# Designing a minibinder for a bacterial isochorismatase-like domain-containing protein

Target sequence: MNTLSAENSLVLIIDIQERLVAALDKDVIVANAVKIASAAKALEIPVLLTEQYPKGLGHTVPQLQEVLPEGSDVVEKTYFNALLEDGMLDKIKSYGKKQIVIFGIETHICVHQTAAALIEAGFDVYAIKDACASRNKYEFKQGIEAMVANGVKTSCVEIALFEWLKGAKNPKFKEVQALIK

Starting binder: MTANEELDKLFEELVKQKGKKERIKAARKIVKAFDEKQDEMSDEELQAQSMGLIIAYGIIKEEKKQ

This is the structural model for those sequences.
């Protein structure tokens, strides 16, 4: 499959947490994450989140929590690669989705390592570049390059939203298109 | 207070800093506290501090790129 489909997608949001966002000063990726999560809610695409050691790094930012599909699960982790947490691979498989739409913090650490493990597990993985962040441009670029080398497909908010919509006949077209105006 | 509680407080202080020099100073406090406490930390405590330490080292590394 060469493009995203809403029925085959699971959104996986990596560590977009209060103190991580503040430490990296990357508020812009929060707005982009909100657009993807809002589209996922409108299109009934499941969302799974991770939080790295939230006792120390805070919880998922309120702006994102406010737009999540109801009942979206949060997995706490202390490994960078989320698939090293016991039961995480089985949880991801339980959604029955072949396409994983991944983004978050940091591009070259948790996002990259998790995406690589998902590729090895046989998933079709899409990283949303404009919803990913690293502390600087060099590590961001290296993280993207490393993921591509592992077979991860790169995308952005607008590309993903229109691939999910497919066209203006989609009853959610106006609602989702409004997120990127 | 546990080692993790102290390191968590130092990370909270780091994110409050607005100036580059102040952030580097706060990051150095985290690394110093870790160096002093790591031998008394459990494997679980060490694992929990992984991302905070990476961020602190990264902030210090940015000083050298100037």
């Amino acid at each position: 499959m060469n493009t995203l489909s809403a029925e085959n997608s699971l959104v996986l949001i990596i560590d977009i947490q209060e103190r991580l966002v503040a430490a990296l000063d990357k508020d812009v990726i929060v707005a982009n994450a909100v657009k993807i999560a809002s589209a996922a809610k409108a299109l009934e695409i499941p969302v799974l989140l991770t939080e790295q050691y939230p006792k120390g790094l805070g919880h998922t930012v309120p702006q994102l929590q406010e737009v999540l599909p109801e009942g979206s699960d949060v997995v706490e982790k202390t490994y960078f690669n989320a698939l090293l947490e016991d039961g995480m691979l089985d949880k991801i498989k339980s959604y029955g989705k072949k396409q994983i739409v991944i983004f978050g913090i940091e591009t070259h650490i948790c996002v990259h390592q998790t995406a690589a493990a998902l590729i090895e597990a046989g998933f079709d993985v899409y990283a949303i570049k404009d919803a990913c962040a690293s502390r600087n441009k060099y590590e961001f670029k290296q993280g993207i390059e490393a993921m591509v080398a592992n077979g991860v497909k790169t995308s952005c908010v607008e590309i993903a939203l229109f691939e999910w919509l497919k066209g203006a006949k989609n009853p959610k077209f106006k609602e989702v298109q409004a997120l990127i105006k | 207070m546990t080692a993790n509680e102290e390191l968590d407080k130092l990370f909270e202080e780091l994110v409050k800093q607005k100036g580059k020099k102040e952030r580097i100073k706060a990051a150095r406090k985290i690394v110093k506290a870790f160096d002093e406490k790591q031998d008394e930390m459990s494997d679980e405590e060490l694992q929990a501090q992984s991302m905070g330490l990476i961020i602190a080292y990264g902030i210090i590394k940015e000083e050298k790129k100037q």

All structures and binding effects described here are predicted by computation, not measured in a laboratory.

## Mutant 1

What happens when the binder has lysine in place of Asp8 and valine in place of Arg23? Asp8 hydrogen-bonds to target Tyr53 and touches target Gly56, while Arg23 hydrogen-bonds to the backbone of target Ala23.

Computed binding goes down sharply. No reliable bound arrangement emerges, so the lost hydrogen bonds are only a possible cause.

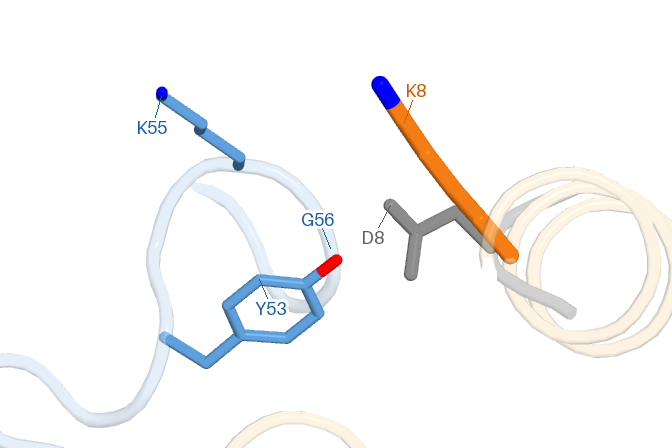
Lysine (orange) in place of Asp8 (gray), with target Tyr53, Lys55 and Gly56 (blue). Dashes in these pictures mark polar contacts in a single prediction; the text counts only contacts that most of the models share.

## Mutant 2

How does the binder fare with leucine in place of Asn4 and tyrosine in place of Ile54? Asn4 grazes target Tyr53, and Ile54 rests against target Phe80.

Predicted affinity is lower. Leu4 settles against target Tyr53, while Tyr54 leaves Phe80 to touch target Ile109 and hydrogen-bond to target His108. These gains may not repay the lost hydrophobic contact.

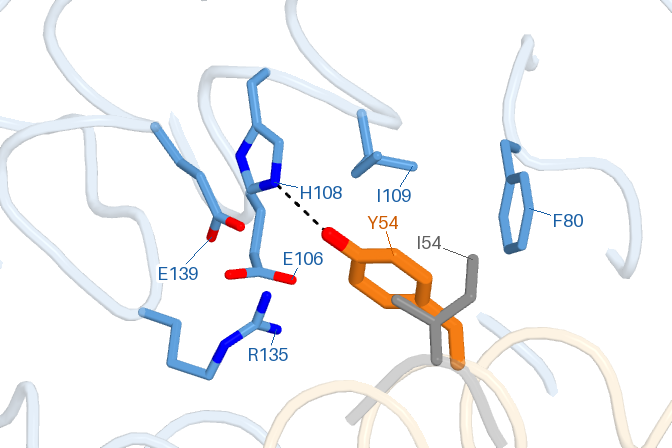
Tyrosine in place of Ile54, with target Phe80, His108 and Ile109.

## Mutant 3

What about proline in place of Glu5 and phenylalanine in place of Met51? Glu5 brushes target Lys55, and Met51 lies against target Leu57, Phe80 and Ile109.

The pair is predicted to destabilize the complex. Phe51 keeps those partners and adds target Leu20, Gln52, Glu106 and Cys110, while Pro5 makes no lasting contact. The ring may crowd the site, or proline may disturb the first helix.

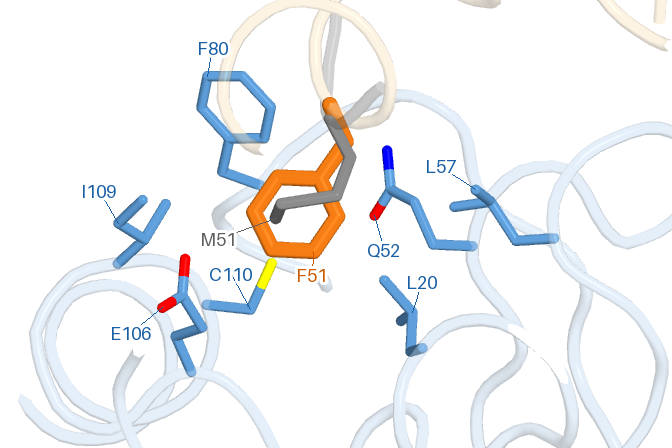
Phenylalanine in place of Met51, with target Leu20, Leu57, Phe80 and Ile109.

## Mutant 4

What follows from proline in place of Asp8 and glutamate in place of Ser50? Asp8 contacts target Tyr53 and Gly56, and Ser50 touches target Phe80.

Computed binding is about the same, and neither mutation is kept. Pro8 retains only Gly56, and Glu50 still meets Phe80. New contacts, including binder Gln49 against target Tyr53, may offset the lost hydrogen bond.

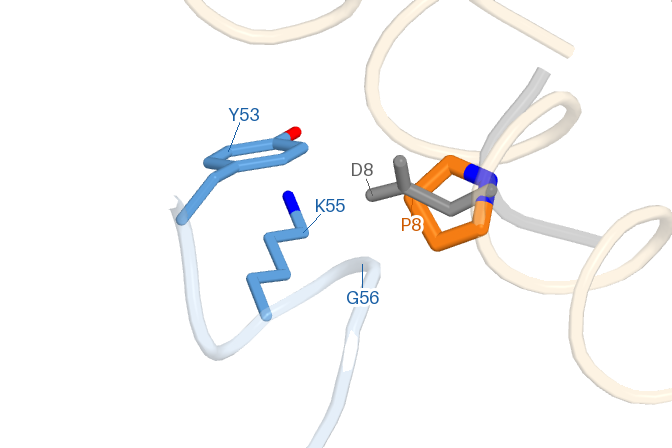
Proline in place of Asp8, with target Tyr53, Lys55 and Gly56.

## Mutant 5

What do lysine in place of Asn4 and glycine in place of Asp8 do? Asn4 skims target Tyr53, to which Asp8 hydrogen-bonds.

They are predicted to impair binding severely. Gly8 has no steady partner, Lys4 sits near target Lys55, and binder Ser50 loses target Phe80. Lost packing and repulsion between the lysines probably add up.

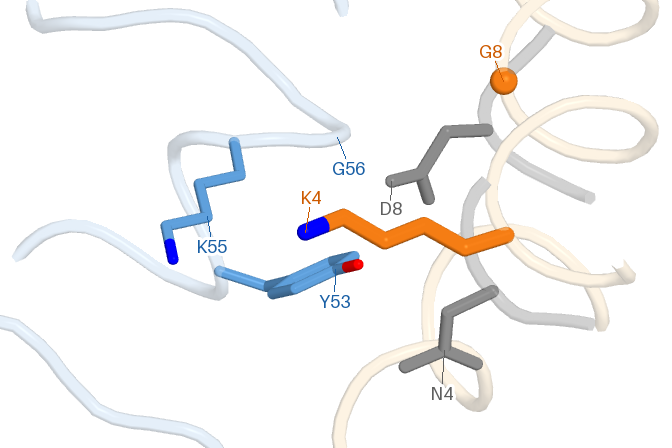
Glycine in place of Asp8 and lysine in place of Asn4, with target Tyr53, Lys55 and Gly56.

## Mutant 6

What comes of isoleucine in place of Gly52 and aspartate in place of Glu62, both in the third helix? Gly52 has no steady target contact. Glu62 hydrogen-bonds to target Asn136 and lies near target Glu139.

Predicted affinity is higher, and this mutant replaces the starting binder as the working design. Ile52 nestles against target Tyr53, Gly56 and Leu57, probably filling empty space. The shorter Asp62 keeps the hydrogen bond, avoids the like charge of Glu139 and forms a salt bridge with target Arg135. Either mutation could be responsible.

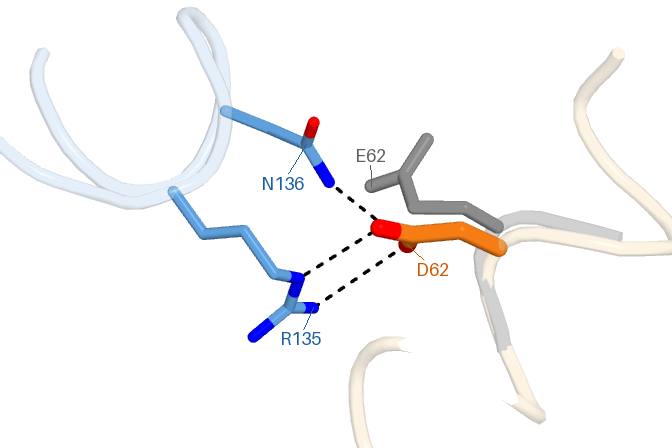
Aspartate in place of Glu62, with target Arg135 and Asn136.

## Mutant 7

How do isoleucine in place of Val15 and arginine in place of Gln47 fare? Val15 touches target Arg19 and Ala23. Gln47 touches target Thr78 and Tyr79, hydrogen-bonding to the Thr78 backbone.

Predicted affinity hardly moves, so the working design stays. Both new residues keep the same partners, and Arg47 also hydrogen-bonds to Thr78, suggesting that the extra bulk adds little.

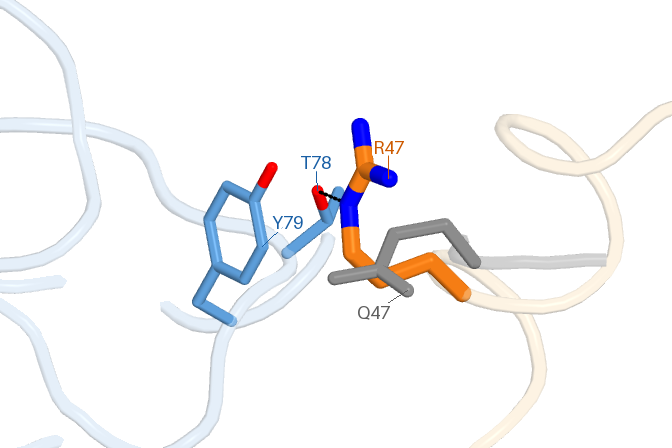
Arginine in place of Gln47, with target Thr78 and Tyr79.

## Mutant 8

What happens with glutamate in place of both Asn4 and Ile24, lysine in place of Glu12 and leucine in place of Ser50? Asn4 grazes target Tyr53, Glu12 forms a salt bridge with target Arg19, Ser50 touches target Phe80, and Ile24 has no steady partner.

Computed binding goes down steeply. Glu4 bonds to target Tyr53 and Lys55, but Lys12 faces the like charge of Arg19. Binder Asp8 abandons target Tyr53 and Gly56 for Arg19, a rearrangement that may contribute to the loss.

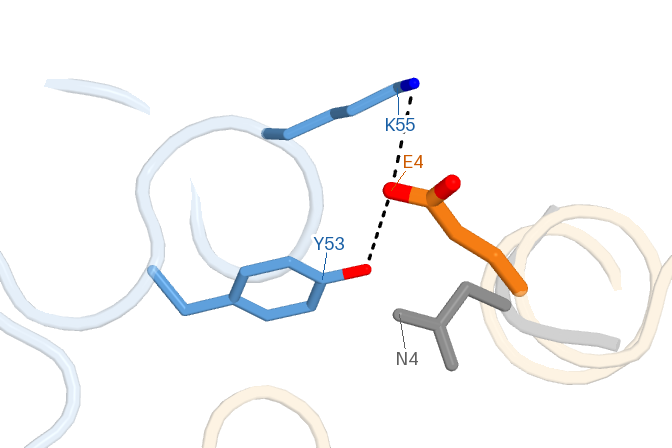
Glutamate in place of Asn4, with target Tyr53 and Lys55.

## Mutant 9

What if lysine in place of Glu12 comes with alanine in place of Glu63? Glu12 pairs with target Arg19, while Glu63 makes no lasting target contact.

The combination is predicted to improve binding and is carried forward. Lys12 still touches Arg19, though like charges replace the salt bridge. Ala63 finds no partner, and binder Ile55 gains target Ala23. These contacts do not readily explain the gain.

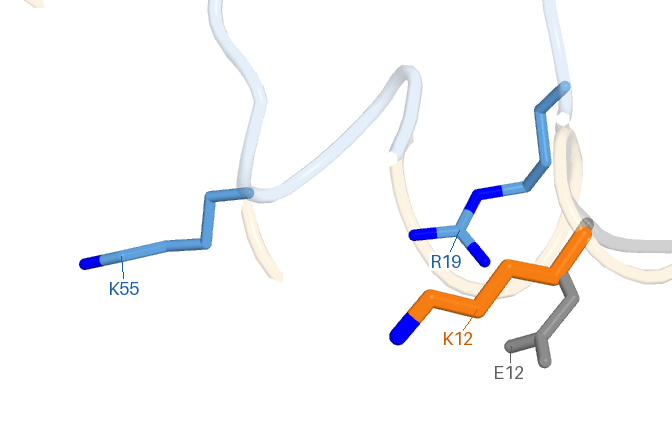
Lysine in place of Glu12, with target Arg19 and Lys55.

## Mutant 10

What is the effect of glutamate in place of Met51 and valine in place of Ile59? Met51 rests on target Leu57 and Phe80, and Ile59 just reaches target Arg135.

Predicted affinity is lower. Glu51 touches target Leu20 and Leu57 but loses Phe80, and Val59 has no steady contact. A negative charge among hydrophobic residues, close to target Glu106, is probably costly.

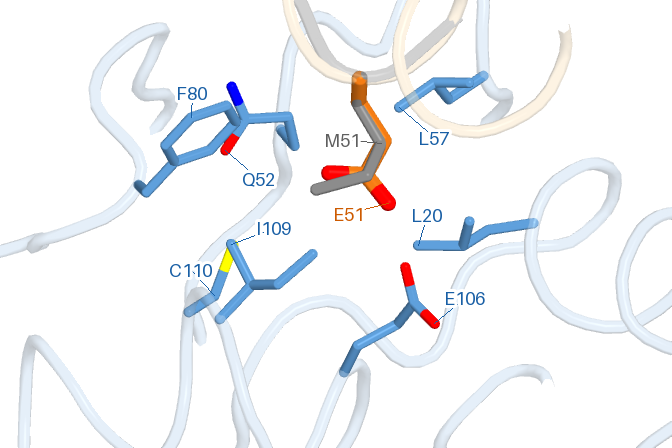
Glutamate in place of Met51, with target Leu20, Leu57, Phe80 and Glu106.

## Mutant 11

What about glycine in place of Asp39 and glutamate in place of Tyr57? Neither original residue steadily touches the target.

Computed binding stays roughly level, and the pair is set aside. The new residues also lack target partners, which may be why little changes.

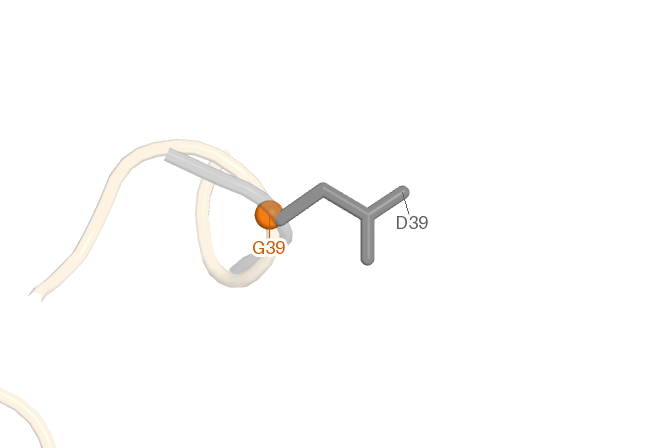
Glycine in place of Asp39, with no target residue close enough to draw.

## Mutant 12

What results from lysine in place of Arg23, glycine in place of Asp39, leucine in place of Met41 and valine in place of Ile60? Only Arg23 engages the target, hydrogen-bonding to the backbones of its Ala22 and Ala23.

The set is predicted to stabilize the complex and joins the working design. Lys23 keeps the bond to Ala22, and the other three make no steady contact. Binder Leu14 now meets target Ala23, and binder Ile55 trades that alanine for target Leu24. Subtly better seating may explain the gain, but no single mutation can be credited.

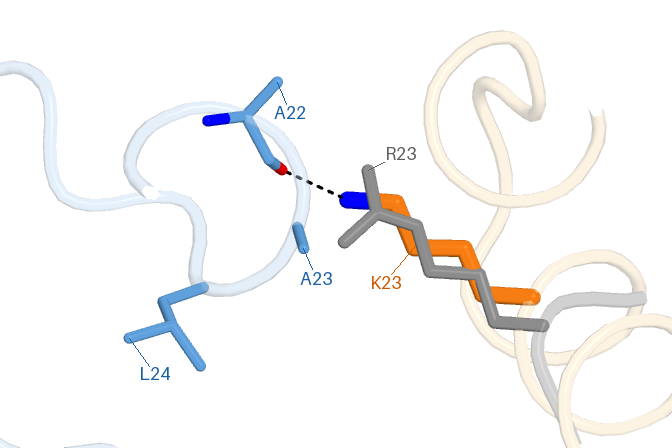
Lysine in place of Arg23, with target Ala22, Ala23 and Leu24.

## Mutant 13

How does the binder respond to leucine in place of Asp8 and tyrosine in place of Gly58? Asp8 hydrogen-bonds to target Tyr53, and the Gly58 backbone to target Arg135.

Predicted affinity is far lower. Leu8 touches target Tyr53 and Lys55, and Tyr58 lies against Arg135, but both hydrogen bonds vanish, as does one from binder Gln49 to Tyr53. Bulk seems a poor substitute for these polar contacts.

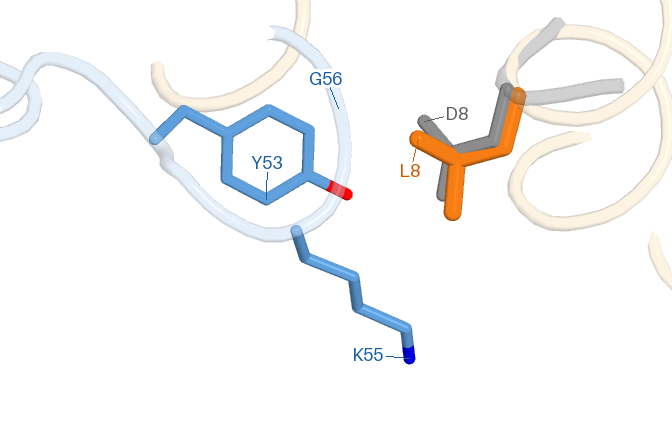
Leucine in place of Asp8, with target Tyr53, Lys55 and Gly56.

## Mutant 14

What do lysine in place of Leu46 and asparagine in place of Lys65 do? Both positions lie in the third helix without steady target contacts.

Computed binding is essentially unchanged, and the working design stands. Neither replacement engages the target, which probably explains the tolerance.

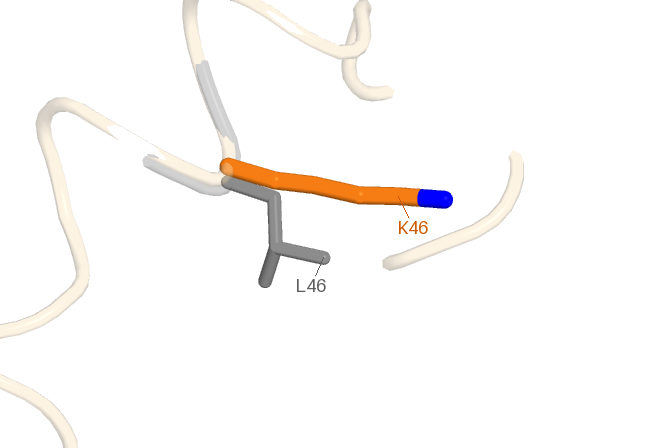
Lysine in place of Leu46, with no target residue near enough to show.

## Mutant 15

What happens with tyrosine in place of both Asp8 and Lys12? Asp8 hydrogen-bonds to target Tyr53, and Lys12 touches target Arg19.

The mutations are predicted to destabilize the complex greatly. Tyr12 stays against Arg19, while Tyr8 leaves Tyr53, hydrogen-bonds to Arg19 and touches target Lys55 and Gly56. Binder Val15 loses target Ala22 and Ala23, suggesting that the rings unseat the first helix.

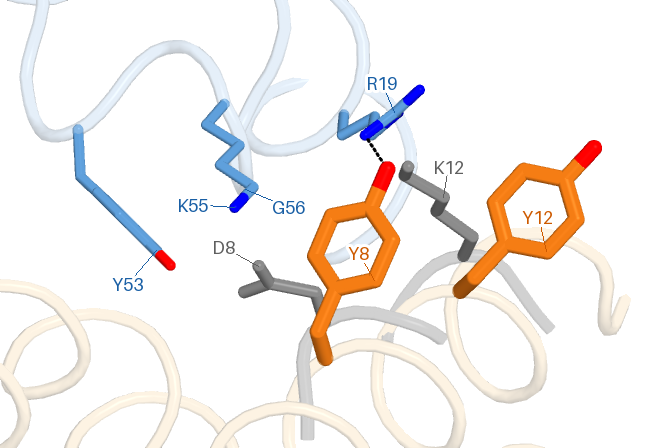
Tyrosine in place of Asp8 and Lys12, with target Arg19, Tyr53, Lys55 and Gly56.

## Mutant 16

What about tyrosine in place of both Ala48 and Met51? Ala48 touches target Tyr53, and Met51 meets target Leu57, Phe80 and Ile109.

Computed binding goes down. Tyr48 adds target Thr78, and Tyr51 gains several partners, including a hydrogen bond to target Glu106. However, binder Val15, Gln47 and Ile55 lose contacts, so the rings may fit only at the expense of packing elsewhere.

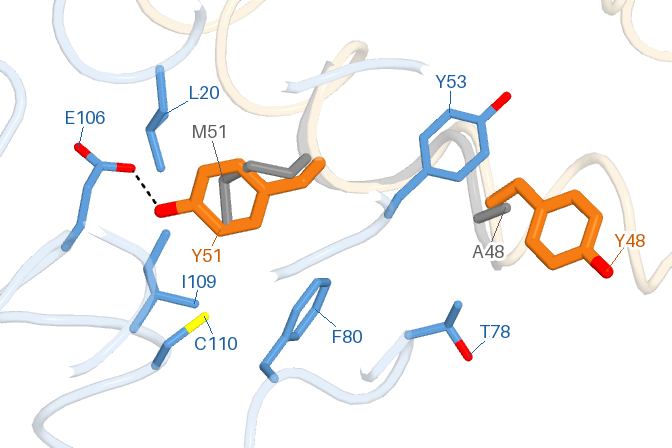
Tyrosine in place of Met51 and Ala48, with target Tyr53, Thr78, Phe80 and Glu106.

## Mutant 17

What follows from glutamate in place of Lys12 and tyrosine in place of Ile54? Lys12 touches target Arg19, and Ile54 rests on target Phe80 and Ile109.

This pair is predicted to impair binding. Glu12 restores the salt bridge, and Tyr54 hydrogen-bonds to target His108 and Arg135 but loses Phe80. As in mutant 2, that hydrophobic contact may matter more than new polar ones, though Glu12 could also contribute.

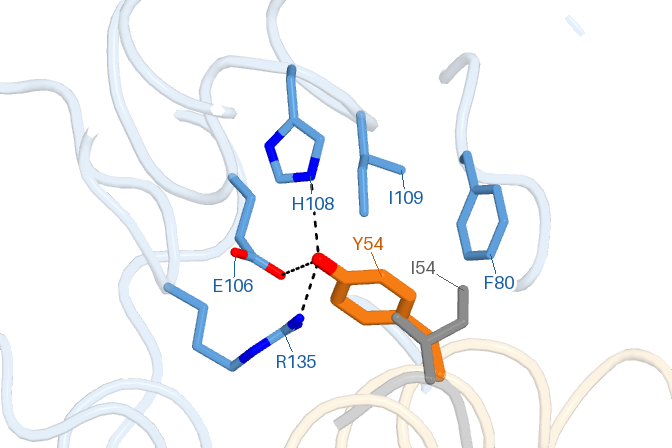
Tyrosine in place of Ile54, with target Phe80, His108, Ile109 and Arg135.

## What does this target want from a binder?

The best design is mutant 12: MTANEELDKLFKELVKQKGKKEKIKAARKIVKAFDEKQGELSDEELQAQSMILIIAYGIVKDAKKQ

It combines the mutations of mutants 6, 9 and 12, and its predicted affinity is far higher than the starting binder's.

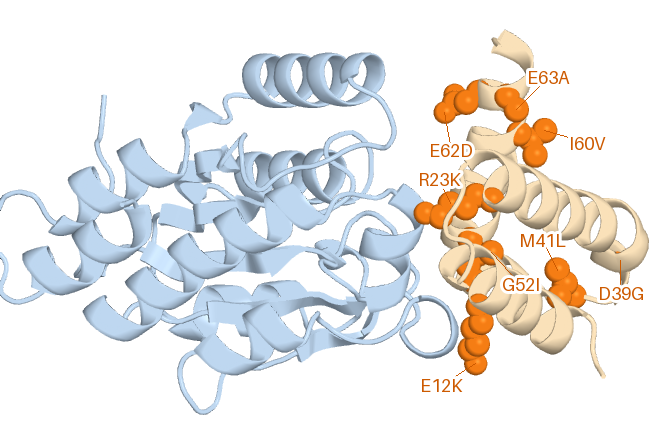
The final complex, with the target pale blue, the binder pale orange and side chains that differ from the start as orange spheres.

The predictions favor nonaromatic hydrophobic side chains along the binder's third helix. Met51 and Ile54 cover target Phe80 and Ile109, Ile52 meets target Tyr53 and Leu57, and Ile55 meets target Leu20 and Leu24. From the first helix, Phe11, Leu14 and Val15 add packing around target Arg19 and Ala23.

Around this core, the favored binder has polar links: Asp8 and Gln49 to target Tyr53, Lys23 to the backbone of target Ala22, Gln47 to target Thr78, and Asp62 and the Gly58 backbone to target Arg135. A salt bridge from binder position 12 appears dispensable.

The predictions argue against aromatic rings at binder positions 51 and 54, negative charge at 51, and most replacements of Asp8, where only the mutant with proline holds level. Because mutations always come in groups, these preferences remain inferences. Overall, computed binding seems to benefit from filling a gap while preserving the surrounding fit, and extra contacts alone are no guarantee.